# Designing a nanobody against the ATP synthase epsilon subunit

Target, the epsilon subunit of bacterial F0F1 ATP synthase (possibly one domain of it): MLLKLKIADKKKLIFEGETDFCELPAQSGIEGVMPKHVNFISNLVKGLIKYKTDGTIKEIEVLSGGFAEVSNDNVNILLDS

Starting nanobody (VHH): QLQLQESGPGLVKPSETLSLTCTVSGGSVSSSGYVWGWIRQPPGKGLEWIGHIFNDDFTTYNPSLENRVTISVDTSKNQFSLKLSSVTAADTAVYYCARSPYSGFTSHSFDVRGQGTLVTVSS

Predicted complex (target, then binder):
Amino acid sequence: MLLKLKIADKKKLIFEGETDFCELPAQSGIEGVMPKHVNFISNLVKGLIKYKTDGTIKEIEVLSGGFAEVSNDNVNILLDS
Amino acid sequence: QLQLQESGPGLVKPSETLSLTCTVSGGSVSSSGYVWGWIRQPPGKGLEWIGHIFNDDFTTYNPSLENRVTISVDTSKNQFSLKLSSVTAADTAVYYCARSPYSGFTSHSFDVRGQGTLVTVSS
Repeated sequence: MLLKLKIADKKKLIFEGETDFCELPAQSGIEGVMPKHVNFISNLVKGLIKYKTDGTIKEIEVLSGGFAEVSNDNVNILLDS
Repeated sequence: QLQLQESGPGLVKPSETLSLTCTVSGGSVSSSGYVWGWIRQPPGKGLEWIGHIFNDDFTTYNPSLENRVTISVDTSKNQFSLKLSSVTAADTAVYYCARSPYSGFTSHSFDVRGQGTLVTVSS
């Protein structure tokens, strides 16, 4: 099973694709997300979004914050920067 | 029932590497959907998350420690381990190994924890 991950800012799409799992720098701490995750909405803080795609761990930096929504195996992220 | 037990030296010299092993019983370190982590409590202080490993190779470390920390899994022994290099007196603490479901995981919560082992850094 895979997540559909989409990461954008106000100007552009940064990443869109499938991932095995991802890790978010959520306001309450680092949040791990796998398929079948409960619905989840959080502000993001400065840190790293980590995700695994095609066998490789990738990282995208959250510089000033953002917002994440997890629903129905979709992870939608809007970065403030 | 799942049990975690820390093992390793209780005394480590400054500048050396602290090395601990967590033995998992009543379950498998390879169980899908779980993270395996290390936390510590320095004397008179709160719990501090050190890091965790998911899926044998996906590690995330506390940024304040990340240059000195390695967490790894040995599936053949049903164990996972902590190495913390270049220790100082500030690394004296009770060290706990722990498990959490990955979904809903936060760096401050674990659903199963070992009894803890005191590691003292002293010359």

The site spans the target's strand segments Phe21 to Glu23, Gly29 to Val33 and Lys50 to Lys52, plus Ile57, with loop residues Ser28 and Met34 to His37. The nanobody's CDR2 starts out against target Phe21, Glu23 and Lys50, its CDR3 lies along the stretch leading to target His37, and its framework Trp49 rests on target Ile30. Numbering is sequential along each chain, not an antibody scheme. All structures and changes in binding described here are computational predictions, not experimental observations.

Each design is built from, and compared with, the best one so far, called the template.

## Around target Met34 and His37

F54L, in CDR2, performs about the same as the starting design in silico. Binder Phe54 lies against target Phe21 and Met34, whereas the smaller leucine keeps only Phe21. Binder Phe105 also gains a main-chain hydrogen bond with target Gly32, which may offset the loss. The replacement is not kept.

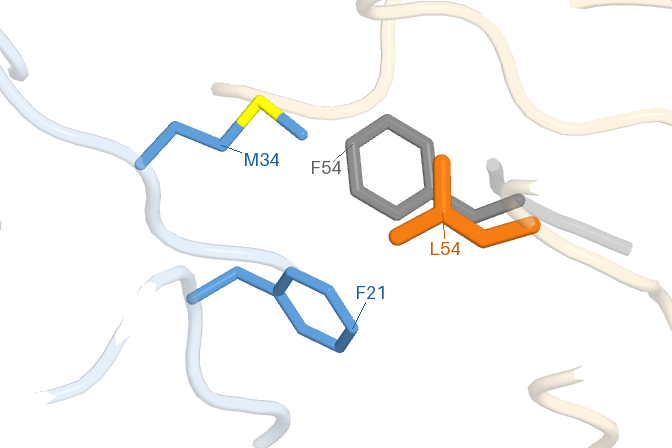
F54L beside target Phe21 and Met34, with the old side chain in gray, the new one in orange and target residues in blue. Each close-up shows one of several predicted models, with close polar atoms joined by dashes; the text follows the consensus of the predictions, so the two can differ.

G104R, in CDR3, is expected to leave affinity essentially unchanged. The glycine's backbone hydrogen bonds to target Glu31 and His37 disappear, and arginine finds no lasting partner. Neighboring binder Ser103 shifts its bonding from target Met34 to His37, suggesting that this loop can adjust. Gly104 stays.

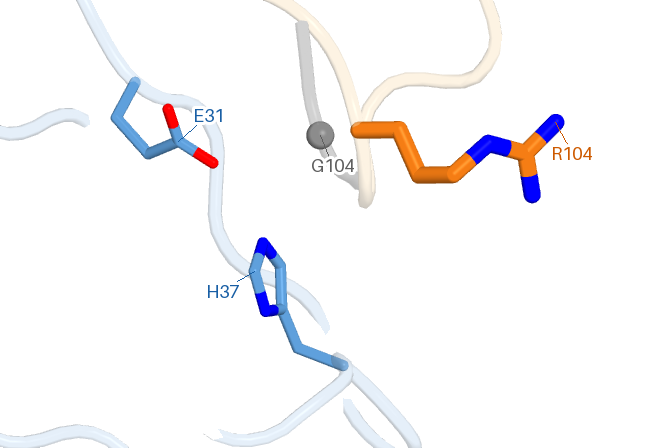
G104R with target Glu31 and His37.

N55D/S103Q/F105N/T106V outperforms the starting design by a wide margin in silico and becomes the template. In CDR2, Asn55 only grazes target Phe21 and Lys52, while Asp55 sits against the ring and forms a salt bridge with the lysine. Binder Thr60 adds a hydrogen bond to target Lys50.

In CDR3, Gln103 stays against target His37 but lacks serine's bond to the Met34 backbone. Positions 105 and 106, previously marginal, now engage: Asn105 hydrogen bonds to the backbone of target Ser28, and Val106 pairs its main chain with target Ile30 while touching Ile30 and Gly32. Valine's preference for extended conformations may suit this pairing, but no single replacement can be credited.

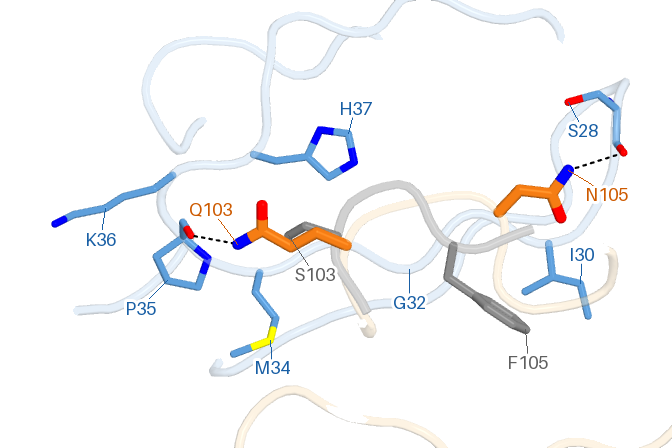
S103Q and F105N near target Ser28, Ile30, Gly32 and Met34 to His37.

## CDR3 along the target strand, with CDR2 beside it

F54V/T60S/N105D/V106Y is expected to hurt badly and is dropped. It yields no reliable binding pose, so only the old contacts are known: Phe54 on target Phe21 and Met34, Thr60 bonded to target Glu23 and Lys50, and Asn105 and Val106 holding the target backbone at Ser28 and Ile30. Aspartate lacks asparagine's donor group and tyrosine is much larger than valine, though neither is tested alone.

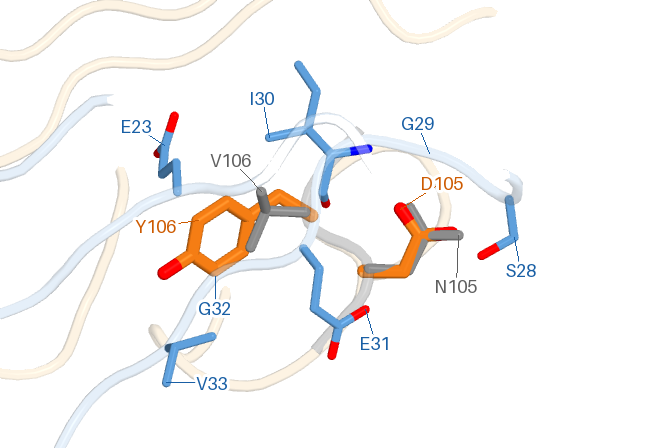
V106Y and N105D with target Glu23 and Ser28 to Val33.

With D57Y/F58I/Q103I/G104K, the design greatly underperforms in silico and cannot be placed with confidence. In the template, Asp57 forms a salt bridge with target Lys52, and Phe58 covers target Phe21, Glu23, Lys50 and Ile57. Binder Gln103 touches target His37, and Gly104 pairs its backbone with target Gly32. Losing the charge or the ring could matter, as could disturbing CDR3.

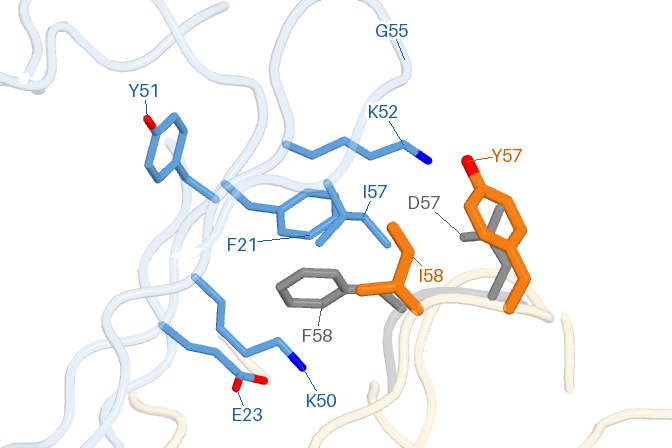
F58I and D57Y, laid onto the template's pose, near target Phe21, Glu23, Lys50, Lys52 and Ile57.

N105Y alone is expected to reduce affinity sharply. It removes the amide that bonds to the backbone of target Ser28, and no trustworthy pose remains. A bulky ring probably cannot reproduce that short polar link, so Asn105 stays.

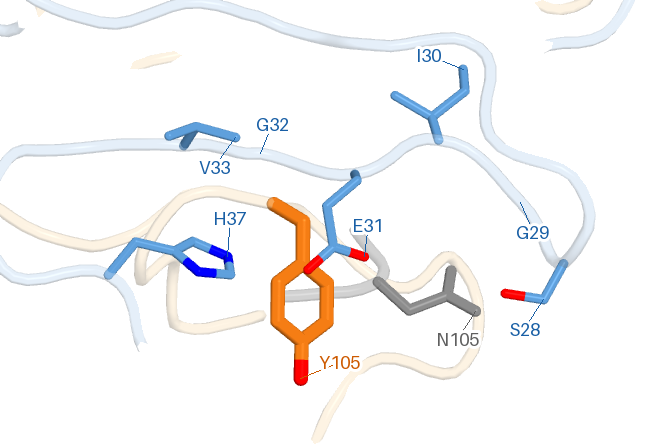
N105Y on the template's pose, with target Ser28 to Val33 and His37.

Y102F is expected to enhance affinity and is carried forward. Tyr102 in CDR3 sits on target Phe21, Glu23, Gly32, Val33 and Met34 and hydrogen bonds to Glu23. Phenylalanine gives up that bond, keeps the packing and adds target Cys22. Nearby, binder Gln103 gains a bond to the target's Met34 backbone, while Val106 loses touch with target Gly32. On this largely nonpolar patch, taking a hydroxyl out of water may cost more than its hydrogen bond repays.

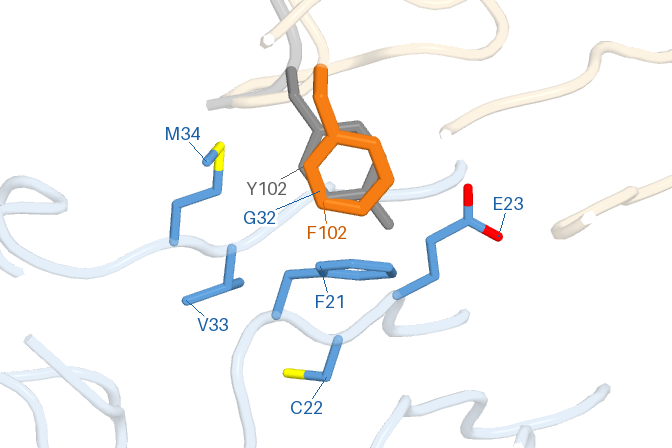
Y102F among target Phe21 to Glu23 and Gly32 to Met34.

F54L/D55N/Q103S/N105F underperforms the new template in silico. Leu54 reaches target Met34 as well as Phe21, but Asn55 loses the salt bridge to target Lys52. Ser103 only brushes target Met34 and His37, which glutamine holds, and Phe105 trades the bond to target Ser28 for packing on Ser28 and Glu31. The added packing apparently does not make up for the lost polar links.

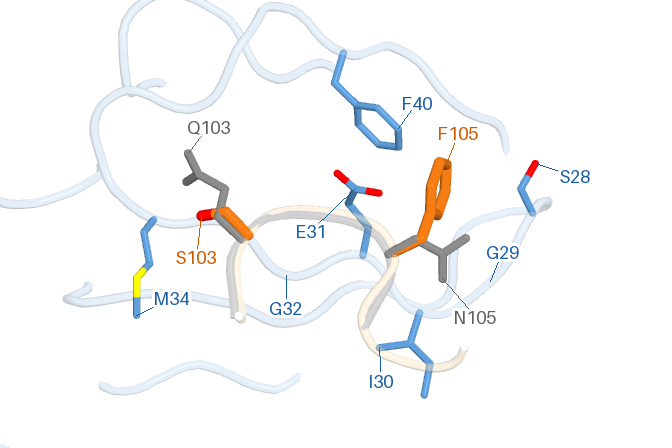
N105F and Q103S with target Ser28 to Gly32, Met34 and Phe40.

## Backbone contacts and the flanks of CDR3

T59V, in CDR2, makes no appreciable difference in silico, and the template is unchanged. Both threonine and valine bond to target Lys50 through their own backbone, which probably explains why these similarly shaped side chains are interchangeable.

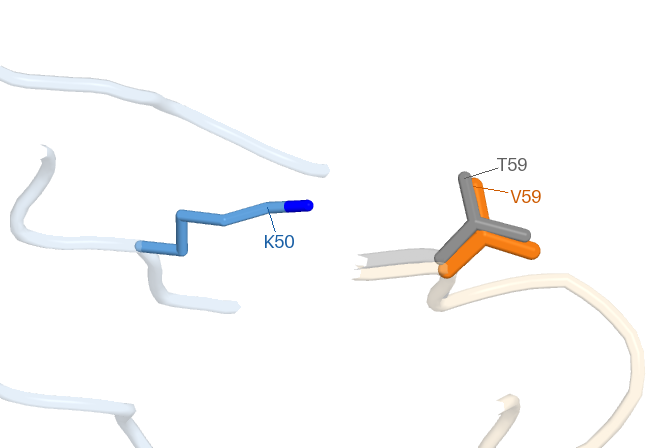
T59V next to target Lys50.

S107Y is expected to hurt severely. Ser107 in CDR3 nestles against target Ile30 and hydrogen bonds to its backbone, whereas the tyrosine design has no dependable pose. There may be too little room for a ring so close to the strand.

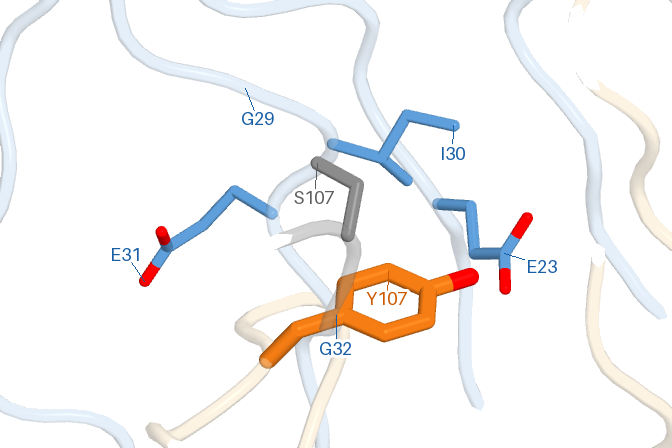
S107Y on the template's pose, beside target Glu23 and Gly29 to Gly32.

T59V/S100G outperforms the template in silico, and both replacements are kept. Val59 retains the backbone bond to target Lys50. Position 100 in CDR3 has no stable target contact before or after, and binder Ser107 actually loses its contacts with target Ile30, so the contacts do not explain the gain. Since T59V alone is neutral, S100G is the likely contributor, by itself or in combination, perhaps by letting the loop bend more easily.

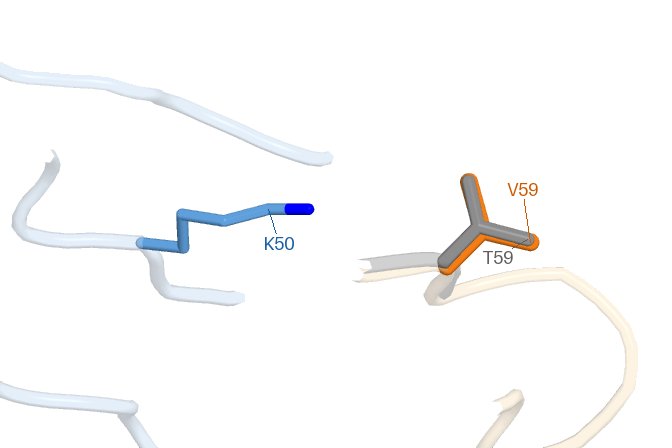
The T59V replacement of this pair, with target Lys50.

Q103Y is expected to reduce affinity, so glutamine stays. Tyrosine still touches target His37 and reaches target Val38, where it both packs and bonds to the backbone. It loses glutamine's bond to the target's Met34 backbone, however, which may be the more useful link in this loop.

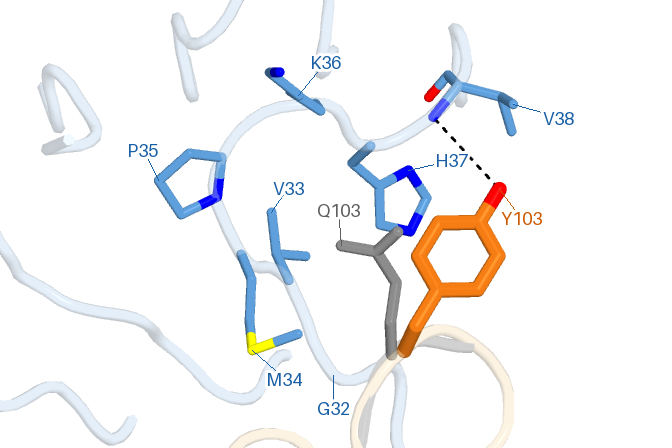
Q103Y along target Gly32 to Val38.

## The patch around target Phe21 and Glu23

G33L/F102D/G104R/V106L underperforms heavily in silico, with no convincing pose. Binder Gly33 in CDR1 only skims target Met34, but Phe102 fills the nonpolar patch, and Gly104 and Val106 pair with the target backbone at Gly32 and Ile30. An aspartate replacing the ring beside acidic target Glu23 is a plausible cause, although the other replacements may contribute.

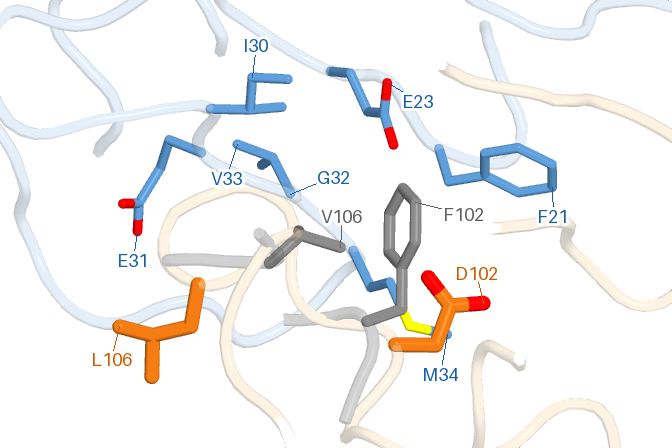
F102D and V106L on the template's pose, with target Phe21, Glu23 and Ile30 to Met34.

For T60S/F102Y/N105F/V106T, a large drop in affinity is expected. Ser60 keeps the bonds to target Glu23 and Lys50 but loses threonine's packing on Glu23. Tyr102 bonds to the target's Cys22 backbone and no longer lies against Cys22 or Glu23. Phe105 and Thr106 lose the bonds to target Ser28 and Ile30 and make only glancing contact. Although binder Gln103 gains packing on target Met34, the far end of CDR3 appears to have lost its hold.

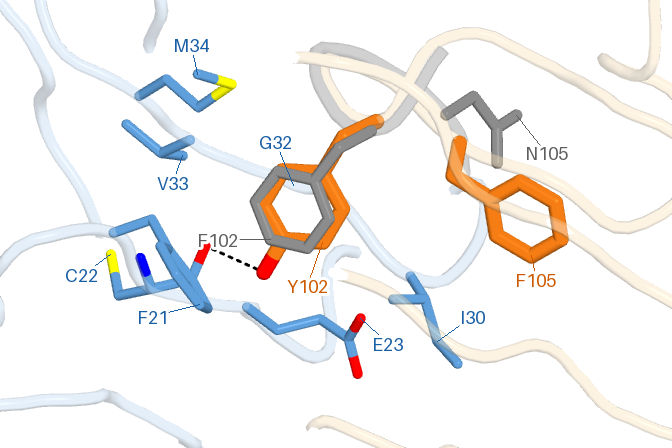
F102Y and N105F with target Phe21 to Glu23, Ile30 and Gly32 to Met34.

H52Q, a lone CDR2 replacement, is expected to hurt greatly. His52 hydrogen bonds to target Glu23, which glutamine hardly reaches, and binder Phe58 also loses contact with target Lys52. Glutamine can donate hydrogen bonds too, so histidine's advantage may be a rigid ring that holds the donor in position.

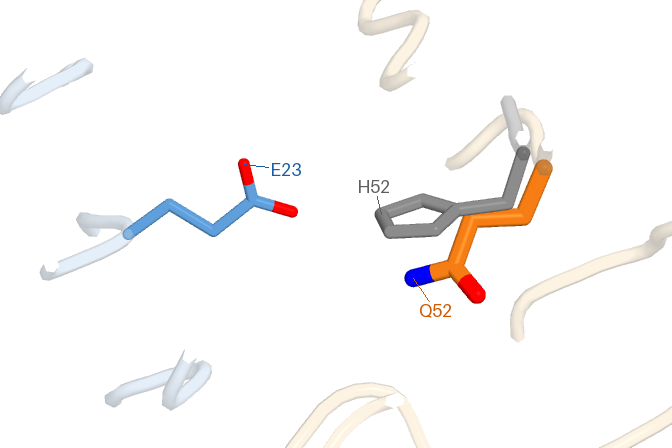
H52Q facing target Glu23.

D55G/V59T/T60S/F102Y falls far below the template in silico. Gly55 gives up both the salt bridge to target Lys52 and the packing on Phe21. Thr59 keeps its backbone bond to target Lys50, but Ser60 retains only the bond to target Glu23. Tyr102 again bonds to the target's Cys22 backbone while covering less of the patch. New contacts, from binder Asp57 to target Ile57 and binder Ser107 to target Ile30, evidently do not compensate.

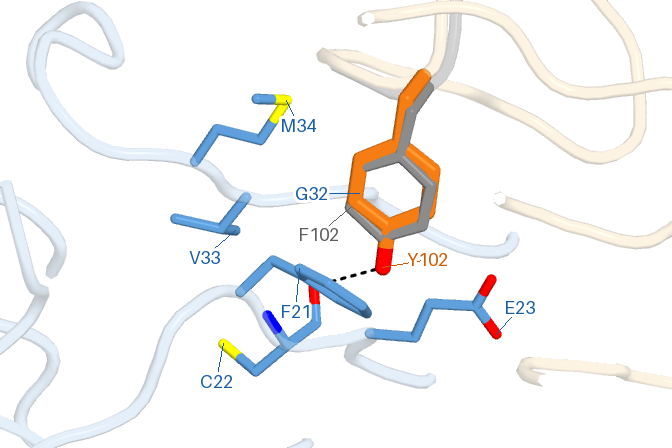
F102Y with target Phe21 to Glu23 and Gly32 to Met34.

## The CDR2 aromatics and the target's lysine strand

F54Y/F58Y/T60I/V106Y is expected to reduce affinity drastically, and its pose is uncertain. In the template, Phe54 rests on target Phe21 and Met34, while Phe58 spreads over target Phe21, Glu23, Lys50 to Lys52 and Ile57. Both rings gain a hydroxyl that may be awkward to bury. Isoleucine cannot make Thr60's side-chain hydrogen bonds, and Tyr106 may disturb the pairing with target Ile30. These effects cannot be separated.

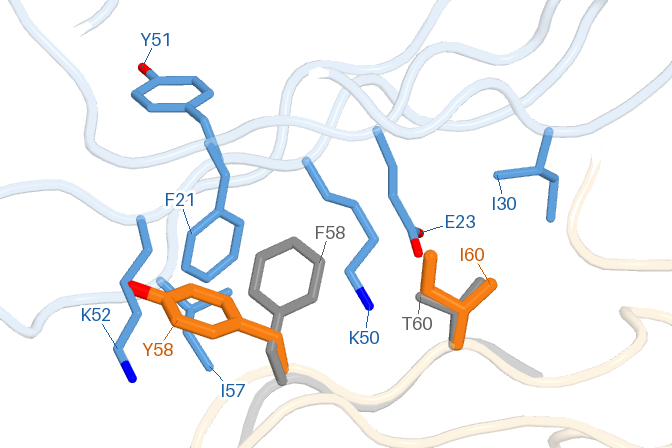
F58Y and T60I on the template's pose, near target Phe21, Glu23, Ile30, Lys50 to Lys52 and Ile57.

G33L/F54R/F58L/N105R strongly underperforms in silico and has no credible pose. It adds bulk near target Met34, removes both CDR2 rings from target Phe21 and replaces the amide bonded to target Ser28. Long, charged arginines seem poor substitutes for either nonpolar packing or a short hydrogen bond, though the cause is not isolated.

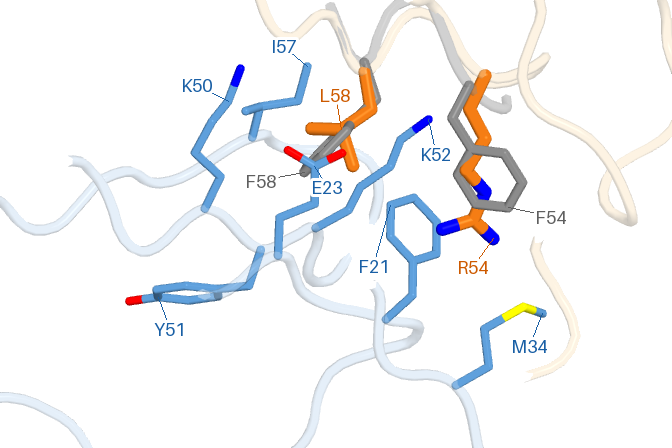
F58L and F54R on the template's pose, with target Phe21, Glu23, Met34, Lys50 to Lys52 and Ile57.

F58L/F102Y is expected to hurt substantially, and the template stands. Leu58 keeps target Phe21, Lys50 and Ile57 but loses Glu23, Tyr51 and Lys52. Tyr102 bonds to the target's Cys22 backbone and packs only against Phe21, Gly32 and Met34. Binder Phe54 also leaves target Met34, while Asp57 picks up target Ile57. Tyrosine at 102 is already disfavored by the earlier single comparison, and the smaller side chain at 58 probably adds to the cost.

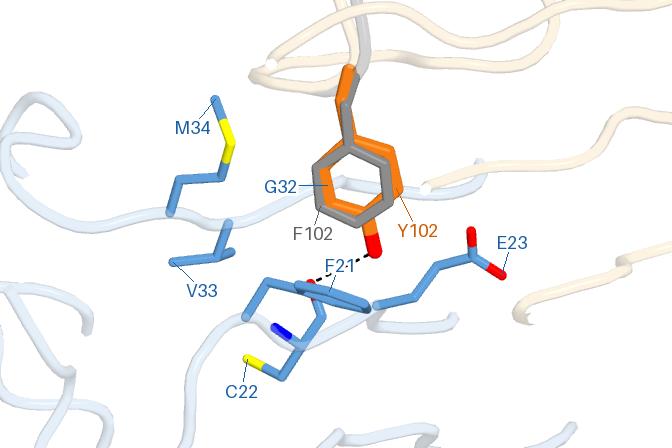
F102Y of this pair, among target Phe21 to Glu23 and Gly32 to Met34.

## The whole interface

The best design overall carries N55D/T59V/S100G/Y102F/S103Q/F105N/T106V. It far outperforms the starting nanobody in silico, and its interface is predicted with confidence.

Final sequence: QLQLQESGPGLVKPSETLSLTCTVSGGSVSSSGYVWGWIRQPPGKGLEWIGHIFDDDFVTYNPSLENRVTISVDTSKNQFSLKLSSVTAADTAVYYCARGPFQGNVSHSFDVRGQGTLVTVSS

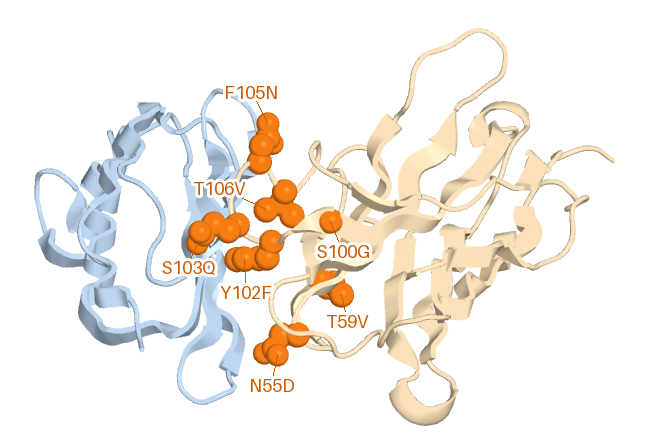
The final complex, with the target in pale blue, the binder in pale orange and side chains that differ from the start as orange spheres.

The predictions favor a binder that covers the surface around target Phe21 with nonpolar side chains. Phenylalanine is preferred over tyrosine at binder position 102, and Phe58 spreads broadly onto the lysine strand, though it is only ever replaced alongside other residues. Position 54 accepts leucine in the starting design.

Around that core, they favor polar partners for the target's charges: His52 for Glu23, Thr60 for Glu23 and Lys50, and Asp55 and Asp57 for Lys52. Of these, only His52 is tested alone. In CDR3, the favored arrangement follows the target's backbone, with the amides of Gln103 and Asn105 reaching Met34 and Ser28, and the main chain of Gly104 and Val106 pairing with Gly32 and Ile30. Glycine at binder position 100 seems to help indirectly, and position 59 takes threonine or valine.

The predictions argue against tyrosine at binder positions 103, 105 and 107, glutamine at 52, and combinations that remove the CDR2 acids or shrink Phe58. They favor rings on the nonpolar patch and slimmer, hydrogen-bonding residues along the target's exposed backbone.